# Tuning a nanobody against a HicA family toxin

The target is a HicA family toxin from a type II toxin-antitoxin system.

Target sequence: MGALSNVSIAQFRAVLTMLGLRCVRTKGGHEAWQEEGMFRPVIFQTHVDPVPEFIIRSNIRTLGITREEFIRLLNS

Starting nanobody, numbered sequentially along the chain: EVQLVESGGGLVQPGRSLTLSCAASGFDIEYQRGGWYRQAPGKQRELVAAINPYGTDYADSVKGRFTISRDNAKNSIYLQMNSLRPEDTALYYCAAMIFSRYEKYWGQGTQVTVSS

Structure prediction before any mutation:
């Protein structure tokens, strides 16, 4: 299993918080997180835990960081 | 020892071009999320252009006129500003998110003034 296959919602929120994002909207079981250096928010469902790996990969791209840096943040 | 230094601002006539530069030291800009922001007097700071390992993006107001780029050998990012308008007048800041430190770092800004 890859390092991204078992990321809990709590772990994901922790990484987003470390990167300076804050939850800016909650609607319909989704959270949108953003900070001023992003044109688009990170969005994920709060009812699906762990977060599906393809959602993590998509949001890494939105965050503008490498997979390796995201894994480093998970393990910190 | 992390430092971002902007240069290239000035007074120009509408329709002209400027290139802003942002030299980074104390970290490698290649792997970070970088961006150019601007703030006109009395207004909120806005993101103008962003660059990261996956590509670039722009505010709608500058698409097709501004281009952000990175030169990893010079550890720098640039903003090419073409077809400048008076409403582009602002203090322009370079910023980078350094993920290993969980911090965003800012330059001191370079003034761009577009007027007749």
């Amino acid at each position: 299993m890859g390092a991204l296959s078992n990321v809990s919602i709590a772990q994901f929120r922790a990484v987003l918080t470390m990167l300076g994002l804050r939850c800016v909207r909650t609607k319909g079981g989704h959270e949108a997180w953003q900070e001023e250096g992003m044109f688009r928010p990170v969005i994920f469902q709060t009812h699906v835990d762990p977060v599906p790996e393809f959602i993590i990969r998509s949001n890494i791209r939105t965050l503008g960081i490498t997979r390796e840096e995201f894994i480093r943040l998970l393990n910190s | 020892e992390v430092q971002l230094v902007e240069s290239g601002g000035g007074l120009v006539q509408p329709g002209r071009s400027l290139t802003l530069s942002c030299a980074a030291s104390g970290f490698d800009i290649e792997y970070q999320r970088g961006g150019w922001y601007r703030q006109a007097p009395g207004k909120q700071r806005e993101l103008v252009a962003a660059i990261n390992p996956y590509g670039t993006d722009y505010a709608d107001s500058v698409k097709g006129r501004f281009t952000i780029s990175r030169d990893n050998a010079k550890n720098s990012i640039y903003l090419q500003m073409n077809s400048l308008r008076p409403e582009d007048t602002a203090l322009y800041y370079c910023a980078a998110m350094i993920f290993s430190r969980y911090e965003k770092y800012w330059g001191q800004g370079t003034q761009v003034t577009v007027s007749s």

All structures and binding outcomes here were predicted by computer rather than measured.

## Round 1: D57N+S100T

For D57N+S100T, predicted binding was lower than for the starting design. The binder's Asp57, in CDR2, had rested against target Phe39 and formed a salt bridge with Arg40, while Ser100, in CDR3, only grazed target Glu69 and Arg72. Asparagine lacks the charge for that bridge, but the variant could not be placed reliably on the target, and neither mutation can be blamed alone. The start remained the working design.

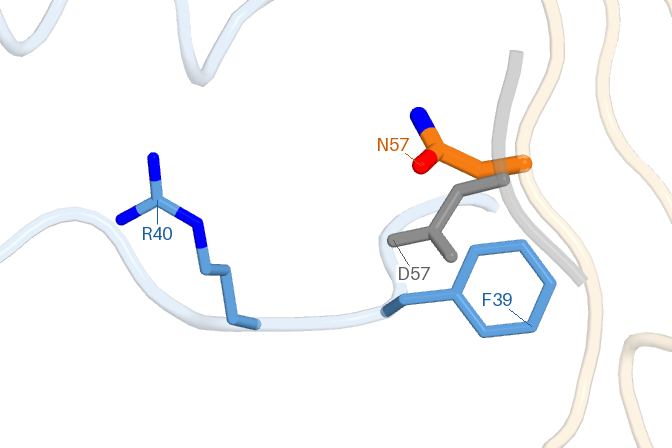
D57N beside target Phe39 and Arg40, with the old side chain gray, the new one orange and target residues blue. Throughout, dashed lines are the polar contacts of just the one model drawn; the discussion ignores those that don't recur across predictions.

## Round 2: K104E

As a result of K104E, a great deal of predicted affinity was lost. Lys104, in the binder's CDR3, had made a salt bridge with Glu35 on a target loop that also carries Glu36. No dependable bound structure emerged, but putting a negative charge beside two glutamates probably turned attraction into repulsion.

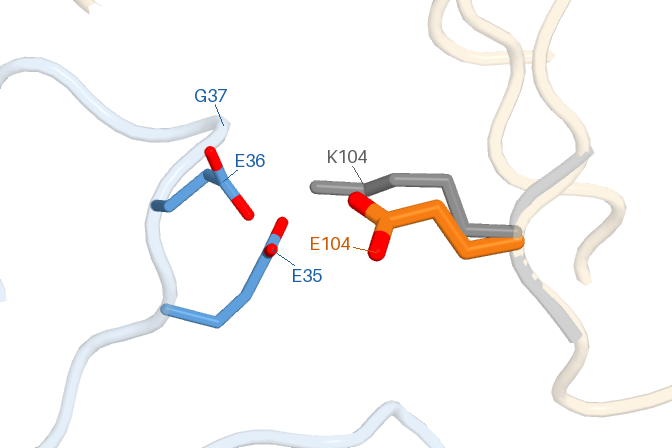
K104E laid onto the earlier design's pose, with target Glu35, Glu36 and Gly37.

## Round 3: Y58F

The prediction for Y58F was binding about level with the working design. This CDR2 residue only brushed target Phe39, with or without its hydroxyl, which suggests the group contributed little. Tyr58 stayed.

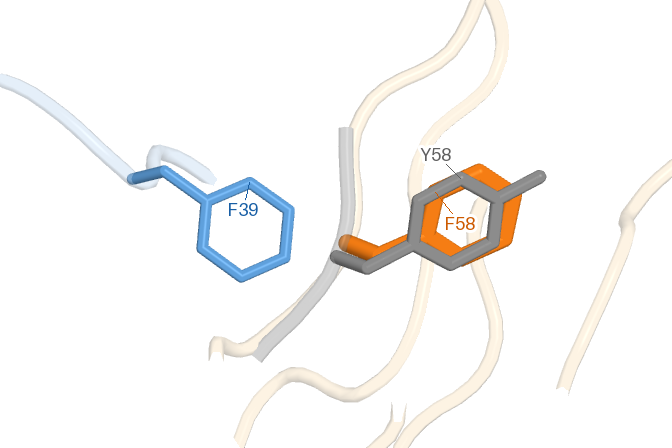
Y58F beside target Phe39.

## Round 4: N52S+Y54W

If I had to sum up the prediction for N52S+Y54W in a word, it'd be worse, and by a wide margin. In the binder's CDR2, Asn52 had sat against target Gly64. Nearby Tyr54 had nestled among target Ile60, Arg61, Gly64 and Ile65, where a helix runs into a loop, and hydrogen-bonded to the Ile65 backbone.

Tryptophan is bulkier and lacks tyrosine's hydroxyl, so it may have fitted this corner poorly. However, the variant's placement was uncertain, and the shorter serine could share the blame.

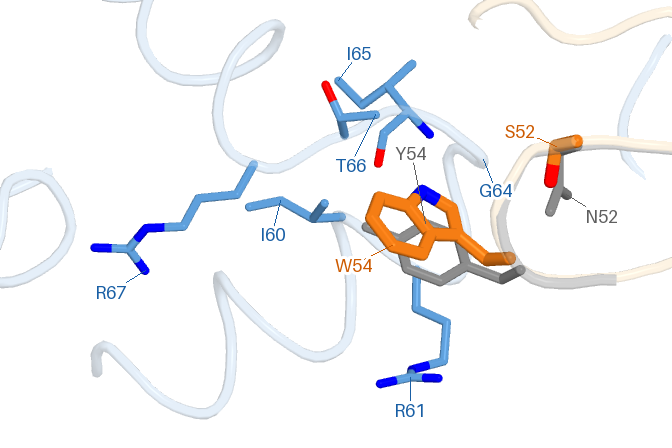
Y54W and N52S laid onto the earlier design's pose, with target Ile60, Arg61 and Gly64 through Arg67.

## Round 5: N52T+I98D

N52T+I98D greatly strengthened predicted binding, and the pair entered the working design. The binder's Thr52 lay against target Gly64, as asparagine had, and its Phe99 now reached that glycine too. Position 98, in CDR3, had no lasting target contact before or after.

Threonine's branched side chain may sit well on the backbone that glycine leaves exposed, or Asp98 may favor a useful CDR3 shape. The contacts do not settle which mutation mattered more.

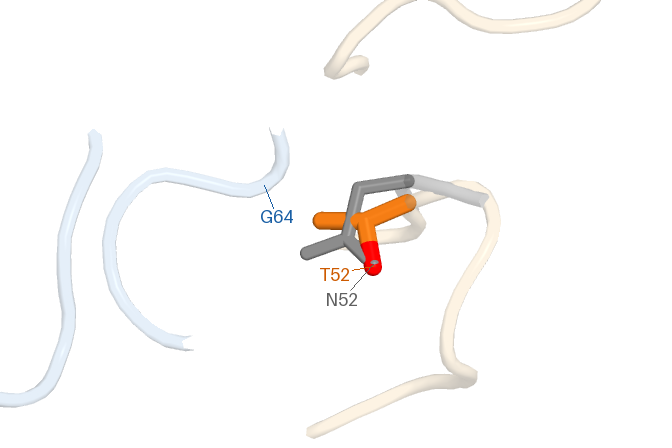
N52T beside target Gly64.

## Round 6: S100Y

S100Y, applied to the new working design, yielded a binder predicted to be looser. By now the backbone of the binder's Ser100 formed a hydrogen bond with Arg72, on a target helix. Tyrosine leaned against that arginine but lost the bond. Making room for the ring may have shifted the loop, and serine was kept.

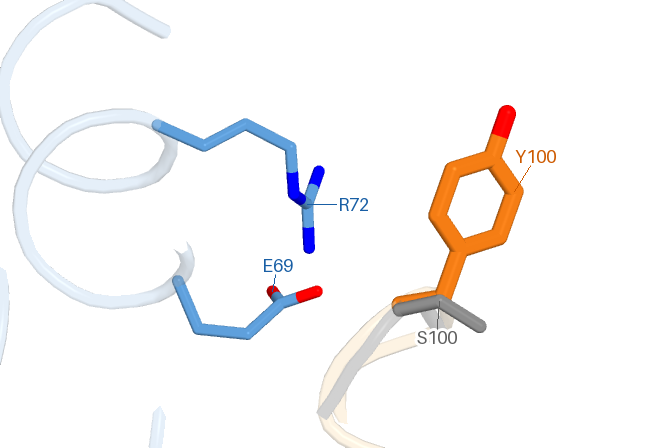
S100Y beside target Glu69 and Arg72.

## Round 7: R33T

For R33T, computed binding was far lower. Arg33, in the binder's CDR1, had done three jobs on the target: pairing with the charge of Glu35, lying against Met38 and hydrogen-bonding to the Leu63 backbone. The variant had no trustworthy bound arrangement, but short, neutral threonine could hardly supply the same reach or charge.

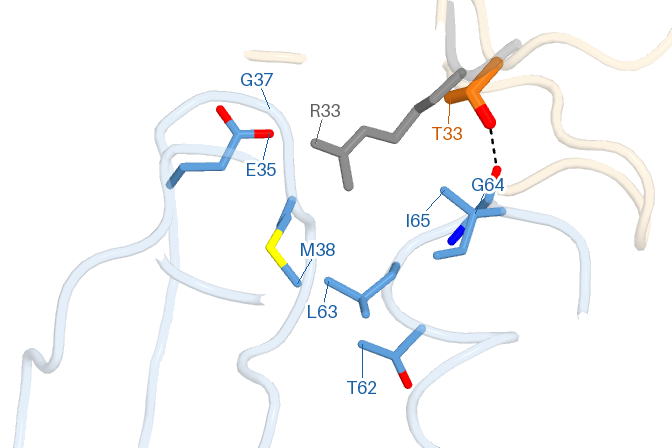
R33T with nearby target residues, including Glu35, Met38 and Leu63.

## Round 8: Y31R

As a result of Y31R, predicted affinity was neither appreciably gained nor lost. Tyr31, in the binder's CDR1, had only skimmed target Thr66, and arginine found no consistent partner. There was apparently little to lose here, and the working design kept its tyrosine.

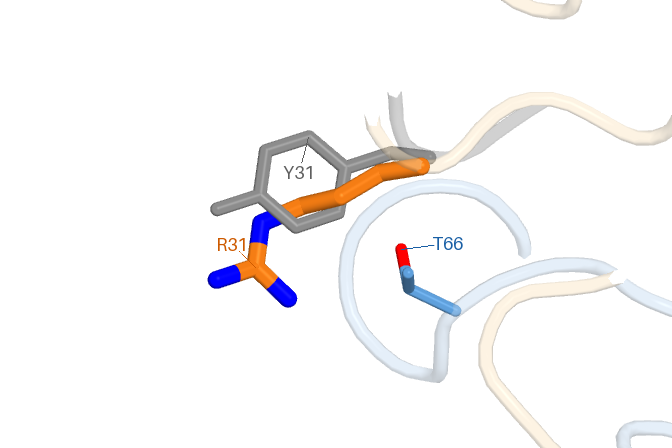
Y31R beside target Thr66.

## Round 9: S100D

The prediction for S100D was weaker binding than the working design's. The new aspartate formed a salt bridge with target Arg72, but also sat near the negative charge of target Glu69. Meanwhile, the backbones of binder residues 99 and 100 both lost their hydrogen bonds to Arg72. Repulsion and the lost bonds seem to have outweighed the bridge.

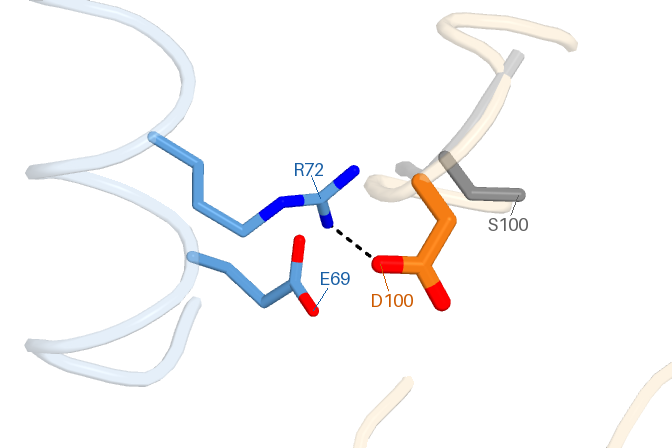
S100D beside target Glu69 and Arg72.

## Round 10: M97V+D98I

In a word, the prediction for M97V+D98I was worse. In CDR3, Met97 had lightly touched target Leu19, whereas valine just reached target Glu35. Position 98, back to isoleucine, still made no lasting contact, yet the binder's Phe99 lost its backbone hydrogen bond to target Arg72.

These residues may help position CDR3. That would fit a role for Asp98 in round 5, though neither round tested it alone.

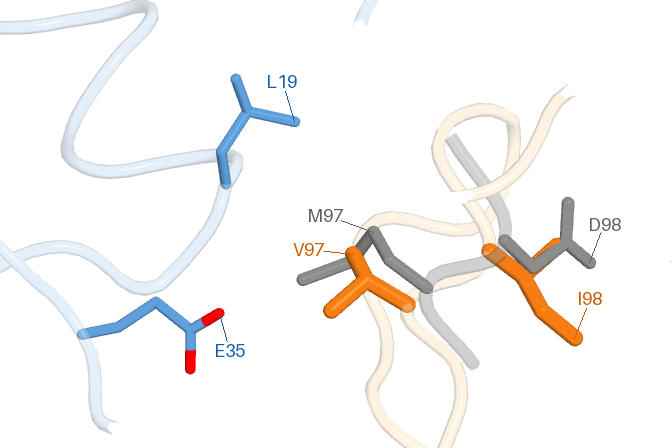
M97V and D98I with target Leu19 and Glu35.

## Round 11: D28S

D28S strengthened modelled binding and was carried forward. Neither aspartate nor serine at this CDR1 position kept any contact with the target. Elsewhere, the binder's Tyr102 gained a hydrogen bond to target Arg72, but the contacts offer no direct explanation of how the mutation helped.

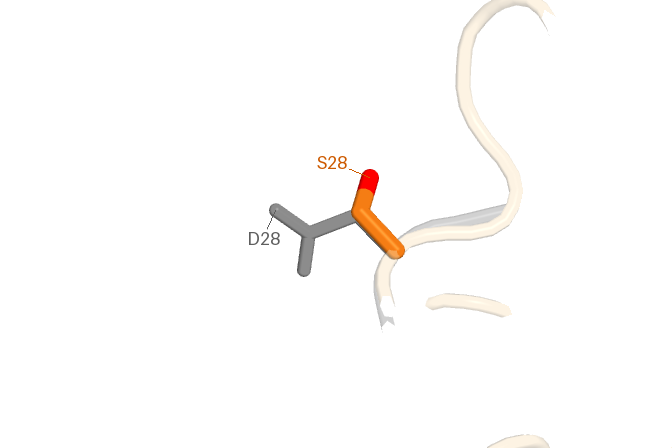
D28S, with no target residue close enough to draw.

## Round 12: Y102V

Y102V yielded a binder predicted to be tighter, which became the working design. Tyr102, in CDR3, had lain against target Met18 and Leu73 and hydrogen-bonded to Arg72. Valine kept Met18, gave up the other two and picked up target Leu19. A compact nonpolar side chain may fit these neighboring helix residues snugly enough to repay a lost hydrogen bond.

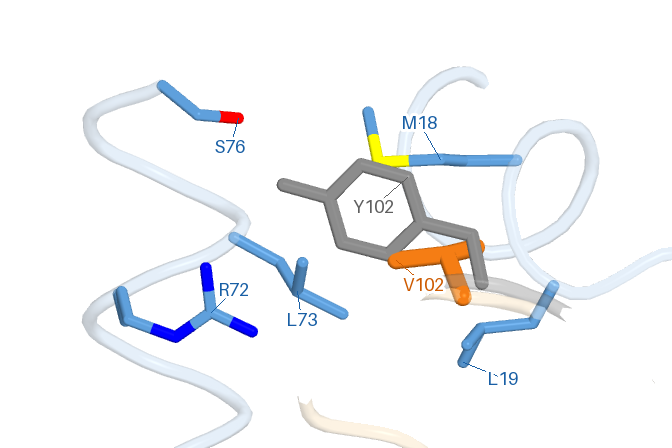
Y102V with target Met18, Leu19, Arg72, Leu73 and Ser76.

## Round 13: Y31D

For Y31D, predicted binding held roughly steady, and the mutation was not kept. The binder's Tyr31 by now rested on target Thr66, and aspartate did the same. With aromatic, positive and negative side chains faring alike, position 31 appeared to ask for no particular chemistry.

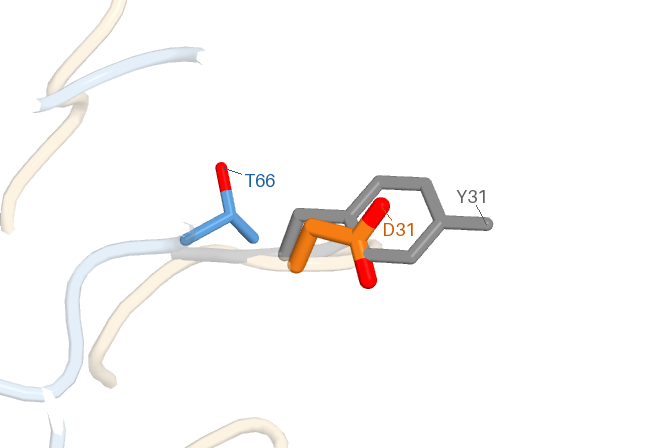
Y31D beside target Thr66.

## Round 14: D57G

As a result of D57G, expected affinity hardly moved. The binder's Asp57 still lay against target Phe39, but its early salt bridge with Arg40 was already absent. Glycine left only a glancing contact with Phe39, perhaps tolerated because the binder's Leu47, Ala50 and Ala59 also met that ring. Asp57 stayed.

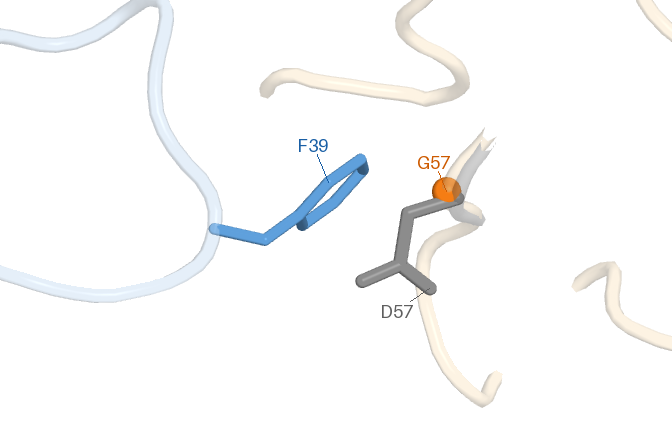
D57G beside target Phe39.

## Round 15: Y58F+F99D

The prediction for Y58F+F99D was sharply weakened binding. Phe99, in the binder's CDR3, had pressed against target Leu19, Gly64, Ile65 and Glu69. Aspartate retained only Glu69, along with the backbone hydrogen bond to Arg72. The binder's Tyr31 and Met97 also slipped off target Thr66 and Leu19, although its Arg33 gained contact with Gly64 and Ile65.

Position 58 still just brushed target Phe39, and Y58F alone had been neutral in round 3. The likely cause was therefore the exchange of a well-seated nonpolar ring for a small charged group.

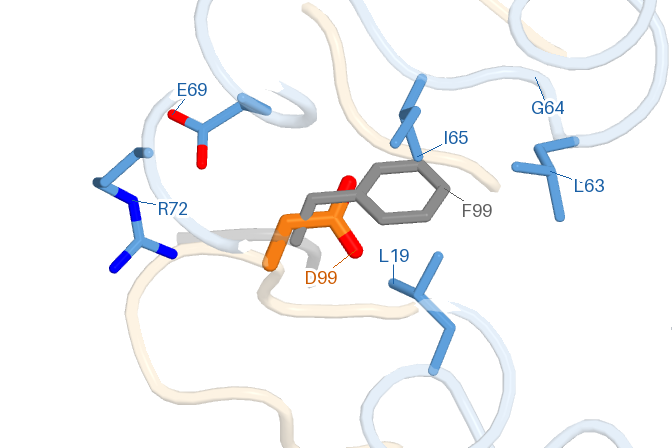
F99D with target Leu19, Leu63, Gly64, Ile65, Glu69 and Arg72.

## Round 16: F99R

Summed up briefly, the prediction for F99R was much worse. Arginine made a salt bridge with target Glu69 and kept the backbone bond to Arg72, but gave up Leu19, Gly64 and Ile65. The binder's Tyr31 and Tyr54 also lost touch with target Thr66 and Ile60, and its Tyr37 lost a hydrogen bond to the target's Gly37 backbone. Even a complementary charge apparently could not replace the ring's hydrophobic fit.

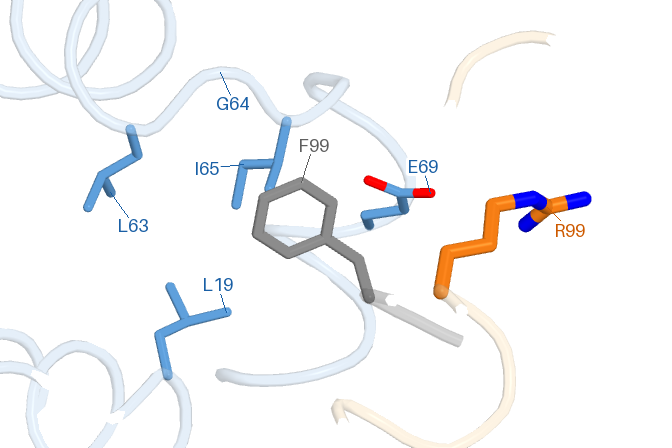
F99R with target Leu19, Leu63, Gly64, Ile65 and Glu69.

## What this target wants from a binder

The best design came from round 12 and carried D28S+N52T+I98D+Y102V. It was predicted to bind far better than the start, with a confidently modelled interface.

Final sequence: EVQLVESGGGLVQPGRSLTLSCAASGFSIEYQRGGWYRQAPGKQRELVAAITPYGTDYADSVKGRFTISRDNAKNSIYLQMNSLRPEDTALYYCAAMDFSRVEKYWGQGTQVTVSS

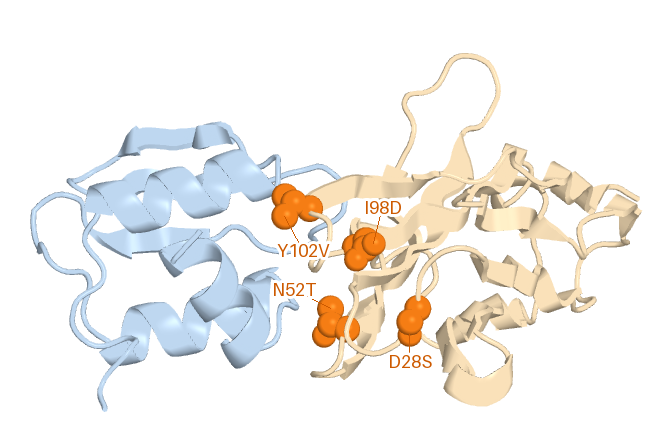
The final complex, with the target pale blue, the binder pale orange and side chains that differ from the start as orange spheres.

The predictions favor nonpolar CDR3 side chains on the target's hydrophobic surface: a phenylalanine ring at 99 against Leu19 and Ile65, and a compact valine at 102 against Met18 and Leu19. They also favor a small, neutral serine at 100, with the backbones of 99 and 100 bonded to target Arg72.

At the target's acidic loop, they favor long, positive side chains, with the binder's Arg33 and Lys104 both pairing with Glu35. Framework residues Tyr37, Arg45, Leu47 and Trp106 covered target Glu36 through Phe39, though they were never varied. Around target Gly64, the preferred CDR2 combination was Thr52 and Tyr54. Away from direct contact, Ser28 was favored, as was Asp98 in company with Thr52, while binder positions 31, 57 and 58 tolerated the single mutations tried.

The predictions argue against either charge at binder position 99, a negative charge at 104, a short neutral residue at 33, and a bulky or acidic one at 100. At both 99 and 100, a new salt bridge failed to make up for the packing or backbone bonds lost with it.